# Antibody Fv design against Helicobacter GemA/Gp16

The binder covered a mostly helical surface of a GemA/Gp16 family phage protein from Helicobacter, spanning two helices and the loop between them. All structures and effects described here were predicted by a model, and none was checked by experiment.

Target sequence: MTPKQQALKAHLIKVIHTLRGQCGLGDEEVYRGVLQNAYGVRSSKDMELGDLIDFAKKLGYVPPKKDKEKAIFKNATQKQLDTIVGLWEQVARDKSPLALRNFCDKIIKKRPLYLSSLGVKEAQKVILALLEMKKRASVD

Starting design: VH: QVQLVQSGAEVKKPGSSVKVSCKASGGTSNDYLIHWVRQAPGQGLEWIGRILPQFGSTNYNQKFKGRATITADKSTSTAYMELSSLRSEDTAVYYCARNLVLTILGFEYWGQGTLVTVSS VL: QIQLTQSPSSLSASVGDRVTITCSASSSINHVYWYQQKPGKAPKAWIYYTNRLASGVPSRFSGSGSGTDYTLTISSLQPEDFATYYCQQHYGYPFTFGGGTKVEIK

This is the structural model for those sequences.
């Protein structure tokens, strides 16, 4: 399994744990029973990647669409998140978490609860917008 | 209602291959697995493997790995099981069966079976 | 792999009898599935998740067990119950079946 595949697997396991309660799989015995019934495993950690993708989709996971940009099914990288935080500290007048969420809503039409829930492309859009803010502030 | 319809009986010579089809109809979605199970005359049930037709992901009983190939065509809702290097002990009724991913219901629906006879 | 041993392999019983079929696993599992098969027919789902009846299965059927030992019980045998019953485990791949128990008319 390649490093990219390993990262996708780790991401999907987190997604499954987030979504399973909403799908009636919050009870551990029921969850394990579903995994055993379908895949013959007792934990999502033991699932093959193709099975994980399928199971996550059945729980309502929507992978990022591939359009004219690259298709990546993972959250923003730690480097992107660190860049957002660093740029926000430089340009924001109101540094509260609510202010950052409001900014994200303006740029990507989402109010993420955590920055780590941003996709790679969403994080890129936020970074570009922050760089534009920094540029305008330095001209003035 | 869910229906699994299999291809017809086959007579094969040792060393040849057979490909059995299983067409799923009725039901509401592609959130199931198709399993292949065989039953030799007068004998019990033996699991060969399964496929997730939507993704193509497979798992095989190690006994059949290298000889069995399970595939699916999403556009026709049809799964296939091909068994190569046939021997007389491969004479059996071959069943496809379905289970839903998000349930604990086991193999809810079975095809009618396909008799494969291997004789010289 | 997990082997399932059914007992008895066959039995003869009269209508109205109480019938008990056992399924023993080679290692601890948590649930079994039961299938009914009549001659010339595909198996039918009968009992799932150890003790839950499939749709349309009469209440005279019950399942129980845990660990390595599981049972299917028919409280009062009826003519339509003469069949072969198979247990199955989903605890791990390969999914395995018991050897079957044939219930015959006495």
């Amino acid at each position: 399994m390649t490093p990219k595949q390993q990262a996708l697997k780790a991401h999907l396991i987190k997604v499954i744990h987030t979504l399973r309660g909403q799908c009636g799989l919050g009870d551990e015995e029921v969850y394990r029973g579903v995994l055993q019934n379908a895949y013959g495993v007792r934990s999502s950690k033991d699932m093959e990647l193709g099975d994980l993708i399928d199971f996550a989709k059945k729980l309502g996971y929507v992978p990022p669409k591939k359009d004219k940009e690259k298709a990546i099914f993972k959250n923003a990288t730690q480097k992107q998140l660190d860049t957002i935080v660093g740029l926000w500290e430089q340009v924001a007048r109101d540094k509260s978490p609510l202010a950052l969420r409001n900014f994200c809503d303006k740029i990507i039409k989402k109010r993420p609860l955590y920055l780590s829930s941003l996709g790679v492309k969403e994080a890129q859009k936020v970074i570009l917008a922050l760089l534009e803010m920094k540029k305008r502030a330095s001209v003035d | 209602q869910v229906q699994l319809v299999q291809s017809g009986a086959e007579v094969k010579k040792p060393g040849s291959s057979v490909k059995v089809s299983c067409k799923a109809s009725g039901g509401t979605s592609n959130d199931y697995l198709i399993h292949w199970v065989r039953q030799a005359p007068g004998q019990g049930l033996e699991w060969i493997g399964r496929i997730l037709p939507q993704f193509g992901s497979t798992n095989y009983n190690q006994k059949f790995k290298g000889r069995a190939t399970i595939t699916a065509d999403k556009s026709t809702s049809t799964a296939y099981m091909e068994l190569s290097s046939l021997r007389s002990e491969d004479t059996a009724v071959y069943y496809c069966a379905r289970n839903l991913v998000l349930t604990i219901l086991g193999f809810e629906y079975w095809g009618q079976g396909t008799l494969v006879t291997v004789s010289s | 792999q997990i082997q399932l041993t059914q007992s008895p392999s066959s039995l003869s019983a009269s209508v109205g009898d109480r019938v008990t079929i056992t399924c023993s696993a080679s290692s601890s599992i948590n649930h079994v599935y039961w299938y009914q098969q009549k001659p010339g027919k595909a198996p039918k789902a009968w009992i799932y998740y150890t003790n839950r009846l499939a749709s349309g299965v009469p209440s005279r059927f019950s399942g129980s067990g845990s660990g390595t030992d599981y049972t299917l019980t028919i409280s009062s045998l009826q003519p339509e119950d003469f069949a072969t019953y198979y247990c199955q485990q989903h605890y791990g791949y390969p999914f395995t079946f018991g050897g079957g128990t044939k219930v015959e008319i006495k």

Binder residues are labelled HC (heavy chain) or LC (light chain), and unlabelled residues belong to the target. Numbering is sequential along each chain.

## 1. HC 33 and 102

The first mutant changed HC leucine 33 to tyrosine and HC leucine 102 to glutamine. The former had rested on Ala38, the latter on Phe55 and Lys58. Computed binding went down from the starting design, which remained the current lead. No reliable pose emerged, but crowding near Ala38 or a polar amide beside Phe55 could have been responsible.

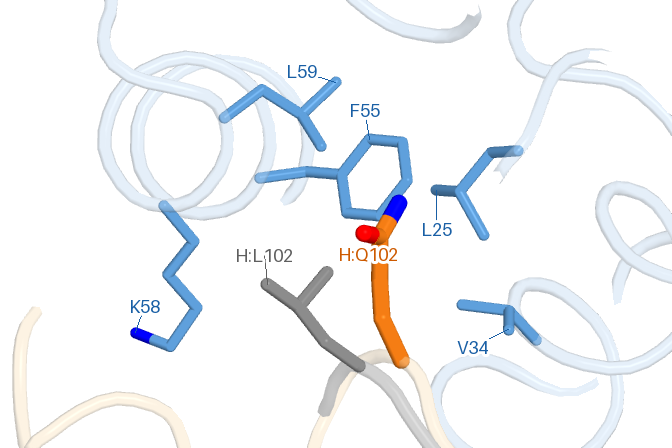
HC leucine 102 to glutamine near Phe55 and Lys58, with the old side chain gray, the new one orange and target residues blue. Here and below, any dashes link polar atoms that lie close in one sampled model; the description keeps to bonds found in a majority of the models.

## 2. HC 103 and LC 95

HC threonine 103 to alanine was paired with LC phenylalanine 95 to tyrosine. The threonine's backbone had hydrogen-bonded to Asn37, and the phenylalanine had touched Gly40. The predicted effect was negative, and the pose was uncertain. Alanine can make the same backbone bond, so altered loop shape or a poorly accommodated tyrosine hydroxyl seemed plausible.

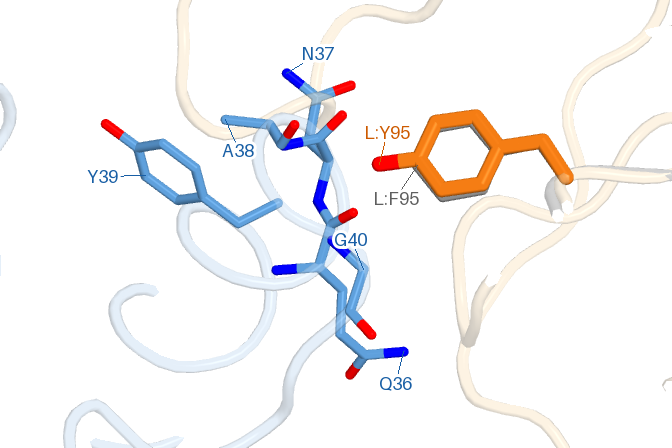
LC phenylalanine 95 to tyrosine beside Tyr39 and Gly40.

## 3. LC 93 and 95

LC tyrosine 93 to arginine replaced a residue that lay against Tyr39 and hydrogen-bonded to the Ala38 and Tyr39 backbones. LC phenylalanine 95 to proline replaced the ring over Gly40. Predicted affinity decreased. The complex could not be modelled confidently, though proline may have distorted this loop.

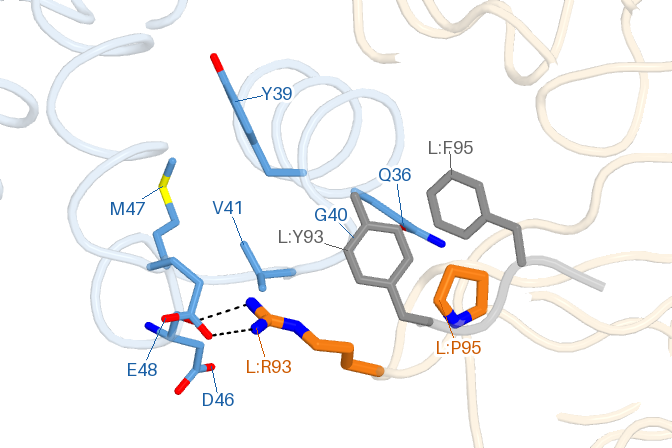
LC tyrosine 93 to arginine and LC phenylalanine 95 to proline near Tyr39 and Gly40.

## 4. HC 103 and 104

The edits were HC threonine 103 to serine, at a backbone bond to Asn37, and HC isoleucine 104 to aspartate, at a contact with Gly33 and Val34. Together they were expected to reduce affinity. No dependable structure resulted, but burying a charge against that nonpolar patch was a possible cost.

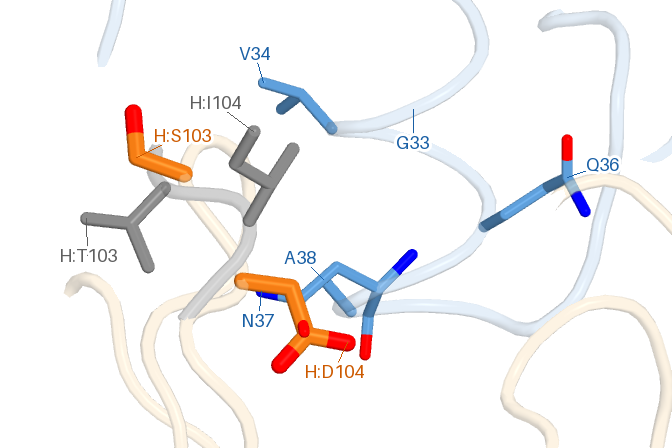
HC threonine 103 to serine and HC isoleucine 104 to aspartate near Gly33, Val34 and Asn37.

## 5. HC 33 and 106

HC leucine 33 to threonine altered the residue against Ala38, while HC glycine 106 to threonine altered a backbone partner of Asn37. The pair was predicted to be damaging, with the geometry unresolved. A branched side chain may not have fitted where glycine approached the target.

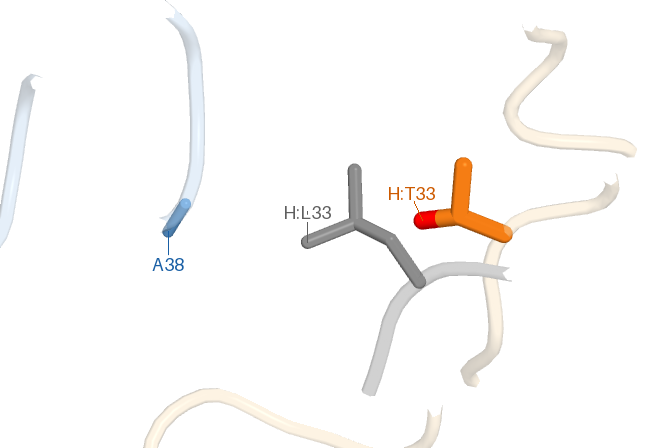
HC leucine 33 to threonine beside Ala38.

## 6. HC 52 and LC 93

This mutant combined HC leucine 52 to valine with LC tyrosine 93 to isoleucine. The leucine had touched Asp54, and the tyrosine had engaged Tyr39 and the Ala38 backbone. Computed binding went up sharply, making this the current lead.

HC Val52 still met Asp54, whereas LC Ile93 only grazed Tyr39. Elsewhere, LC Tyr33 gained a hydrogen bond to Asn37, LC His90 reached Gln36 and LC Phe95 reached Tyr39. HC Asn99 and LC Tyr49 lost their bonds to the Asn37 and Glu29 backbones, respectively. Smaller side chains may have let their neighbours settle more favorably, although neither edit was isolated.

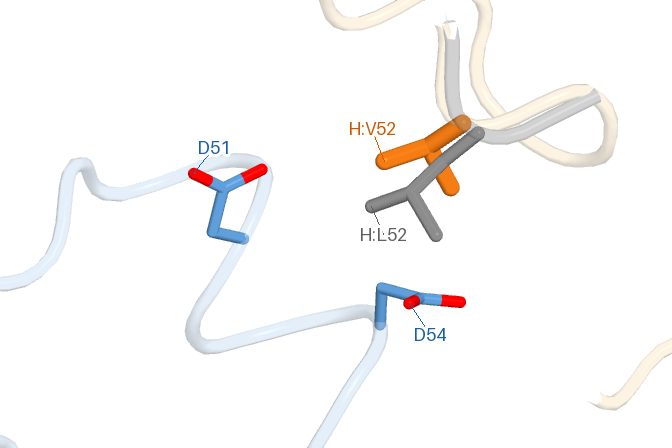
HC leucine 52 to valine near Asp51 and Asp54.

## 7. HC 105 and LC 92

HC leucine 105 to valine shortened a side chain touching the target's Leu98, and LC glycine 92 to leucine enlarged a residue that skimmed Gly40. Predicted affinity decreased greatly, and no trustworthy pose was found. There may have been too little room for leucine beside the target loop.

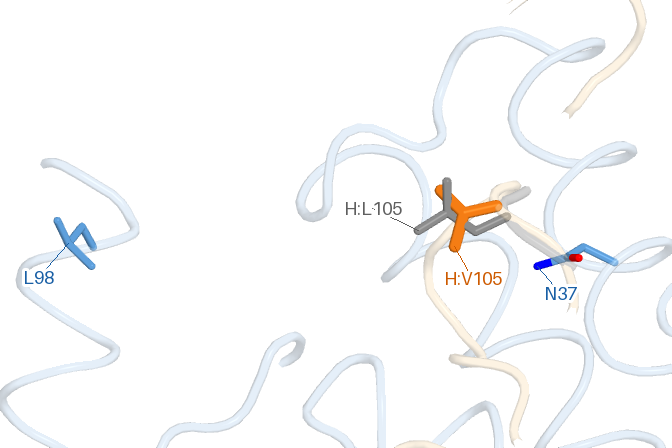
HC leucine 105 to valine with the target's Asn37 and Leu98.

## 8. HC 102 and LC 52

HC leucine 102 to threonine came with LC arginine 52 to lysine. The leucine had lain against Phe55 and Leu59, while the arginine had no consistent target partner. The predicted effect was strongly negative. Placement was uncertain, but a short, polar threonine probably covered the hydrophobic patch poorly.

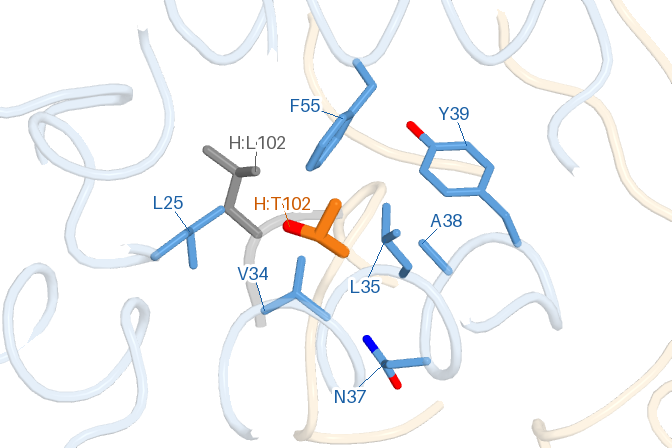
HC leucine 102 to threonine near Leu25, Val34 and Phe55.

## 9. HC 100 and 103

HC leucine 100 to serine and HC threonine 103 to leucine both changed residues whose backbones bonded to Asn37. Computed binding went down steeply. Without a reliable pose, disruption of the loop around Asn37 could only be inferred.

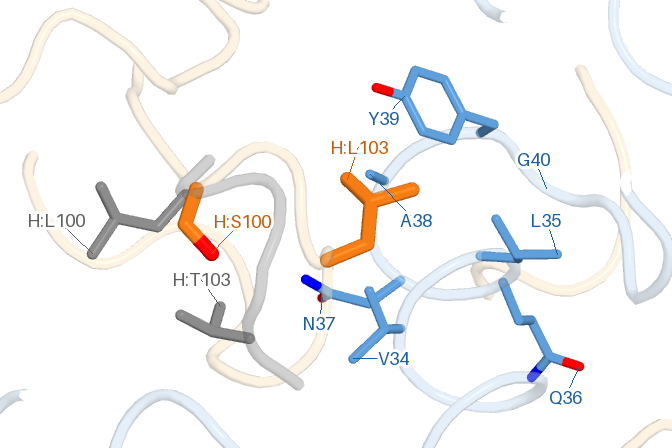
HC leucine 100 to serine and HC threonine 103 to leucine around Asn37.

## 10. HC 54 and 55

Next came HC glutamine 54 to glutamate and HC phenylalanine 55 to serine. The glutamine had brushed Lys58, and the phenylalanine had rested on Ile53. The pair was predicted to be advantageous and was carried into the current lead.

Both new residues lightly touched Asp54, with HC Ser55 also grazing Gly50. HC Asn99 gained a hydrogen bond to Asn37, while HC Val101 left Ala38. Polar residues may have suited this charged edge, but the faint local contacts did not explain the gain.

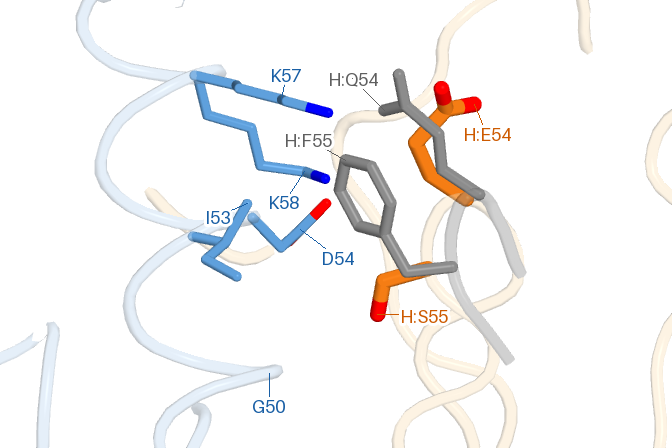
HC glutamine 54 to glutamate and HC phenylalanine 55 to serine near Ile53, Asp54 and Lys58.

## 11. LC 93 and 95

LC isoleucine 93 to tyrosine accompanied LC phenylalanine 95 to histidine. The isoleucine had scarcely reached Tyr39, while the phenylalanine had covered Tyr39 and Gly40. The mutant was expected to reduce affinity substantially.

LC Tyr93 lay against Tyr39 and bonded to its backbone, but LC His95 only skimmed Gly40. Asn37 gained a bond with LC His90 and lost those with HC Asn99 and HC Leu100, while HC Val101 regained Ala38. Lost packing and rearranged bonding probably outweighed the recovered contacts.

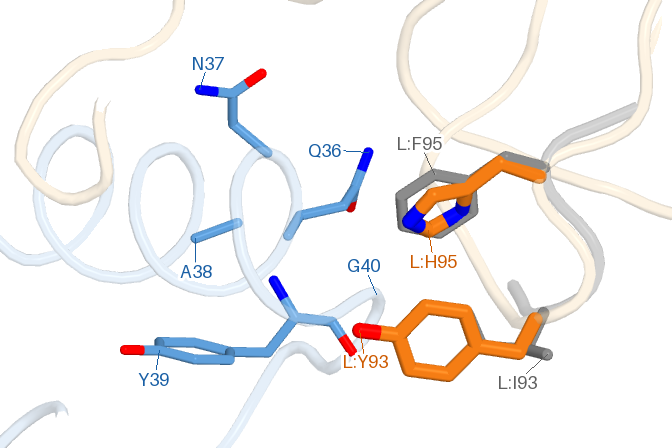
LC isoleucine 93 to tyrosine and LC phenylalanine 95 to histidine beside Tyr39 and Gly40.

## 12. HC 50 and LC 90

HC arginine 50 to tryptophan replaced the salt-bridge partner of Asp51. LC histidine 90 to serine replaced a ring that touched Gln36 and Asn37 and bonded to the latter's backbone. The combination was predicted to be severely damaging. The pose was unresolved, but losing either the charge pair or the ring's contacts could account for this.

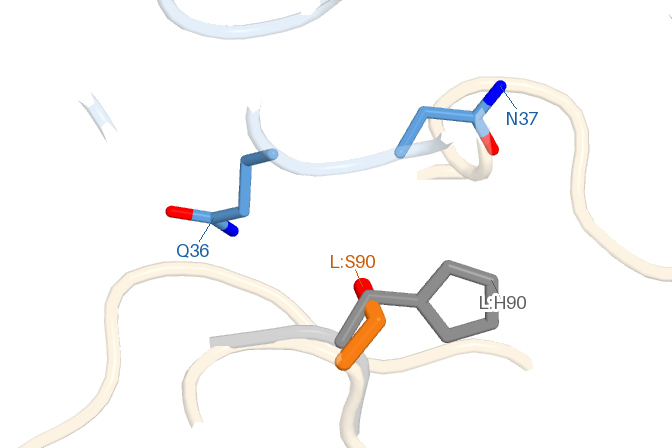
LC histidine 90 to serine beside Gln36 and Asn37.

## 13. HC 102 and LC 49

HC leucine 102 to phenylalanine was joined by LC tyrosine 49 to tryptophan. The leucine had contacted Phe55, Lys58 and Leu59, and the tyrosine had covered Gly33. Predicted affinity increased, and the mutant became the current lead.

Both residues kept those partners, with HC Phe102 adding Leu25 and LC Trp49 adding Gln36, although HC Val52 lost Asp54. The larger rings probably covered more surface, but their contributions could not be separated.

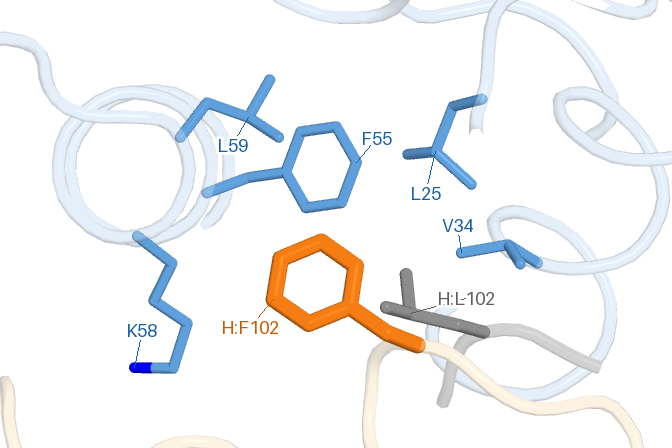
HC leucine 102 to phenylalanine among Leu25, Phe55, Lys58 and Leu59.

## 14. HC 31 and 33

HC aspartate 31 to methionine and HC leucine 33 to isoleucine changed residues touching Lys58 and Ala38, respectively. Computed binding went down markedly, leaving no credible pose. Removing a negative charge near lysine, or moving the side-chain branch beside Ala38, may have been costly.

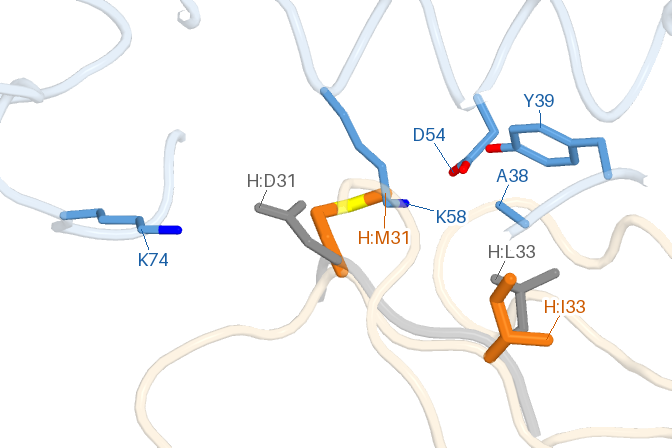
HC aspartate 31 to methionine and HC leucine 33 to isoleucine near Lys58 and Ala38.

## 15. LC 49 and 91

LC tryptophan 49 to tyrosine was combined with LC tyrosine 91 to arginine. The tryptophan had covered Gly33 and Gln36, while LC Tyr91 had lain against Arg42 and bonded to it through its own backbone. The predicted effect was large and negative.

The pose shifted, and LC Tyr49 kept only Gly33. LC Arg91 touched Arg42 without the hydrogen bond, and LC Asn30 lost its bond to Gln36. Repulsion between the arginines may have compounded the lost contacts.

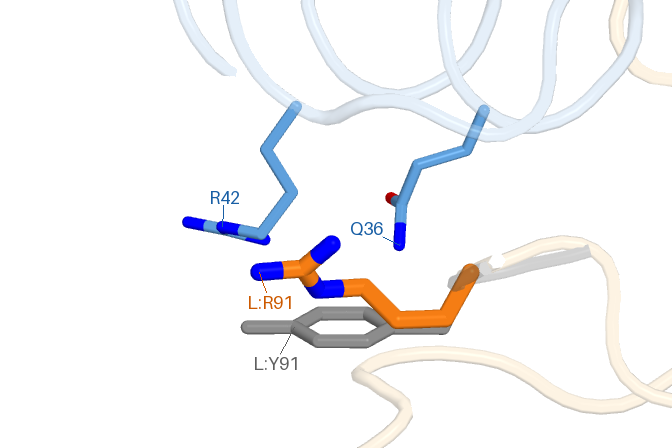
LC tyrosine 91 to arginine near Gln36 and Arg42.

## The final design and what the target favored

Mutant 13 ranked best overall, with a confidently modelled interface and computed binding far above the start. It carried HC Val52, HC Glu54, HC Ser55, HC Phe102, LC Trp49 and LC Ile93.

Final design: VH: QVQLVQSGAEVKKPGSSVKVSCKASGGTSNDYLIHWVRQAPGQGLEWIGRIVPESGSTNYNQKFKGRATITADKSTSTAYMELSSLRSEDTAVYYCARNLVFTILGFEYWGQGTLVTVSS VL: QIQLTQSPSSLSASVGDRVTITCSASSSINHVYWYQQKPGKAPKAWIYWTNRLASGVPSRFSGSGSGTDYTLTISSLQPEDFATYYCQQHYGIPFTFGGGTKVEIK

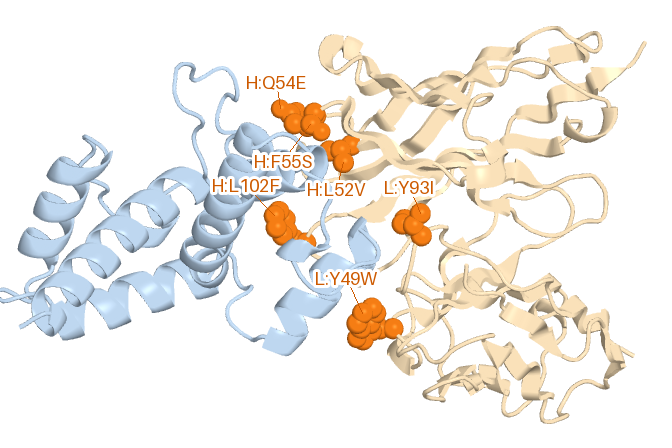
The final complex, with the target pale blue, the binder pale orange and side chains differing from the start as orange spheres.

The predictions favored a binder that surrounded Asn37 with hydrogen bonds, using the backbones of HC Leu100, HC Thr103 and HC Gly106 and the side chains of HC Asn99, LC Tyr33 and LC His90. Around that center they favored aromatic packing: HC Phe102 on the Leu25, Phe55 and Leu59 patch, LC Trp49 over Gly33 and Gln36, LC Phe95 on Tyr39 and Gly40, and LC Tyr91 against Arg42.

The preferred design also kept HC Arg50 opposite Asp51, HC Asp31 near Lys58 and HC Leu33 on Ala38. It used smaller aliphatic residues at HC 52 and LC 93, and polar ones at HC 54 and 55.

The predictions disfavored mutants with polar residues at HC 102 or 104, bulk replacing glycine at HC 106 or LC 92, replacements for HC Thr103 or LC Phe95, or a positive charge facing Arg42. Because every edit came in a pair, each single-position preference remained an inference.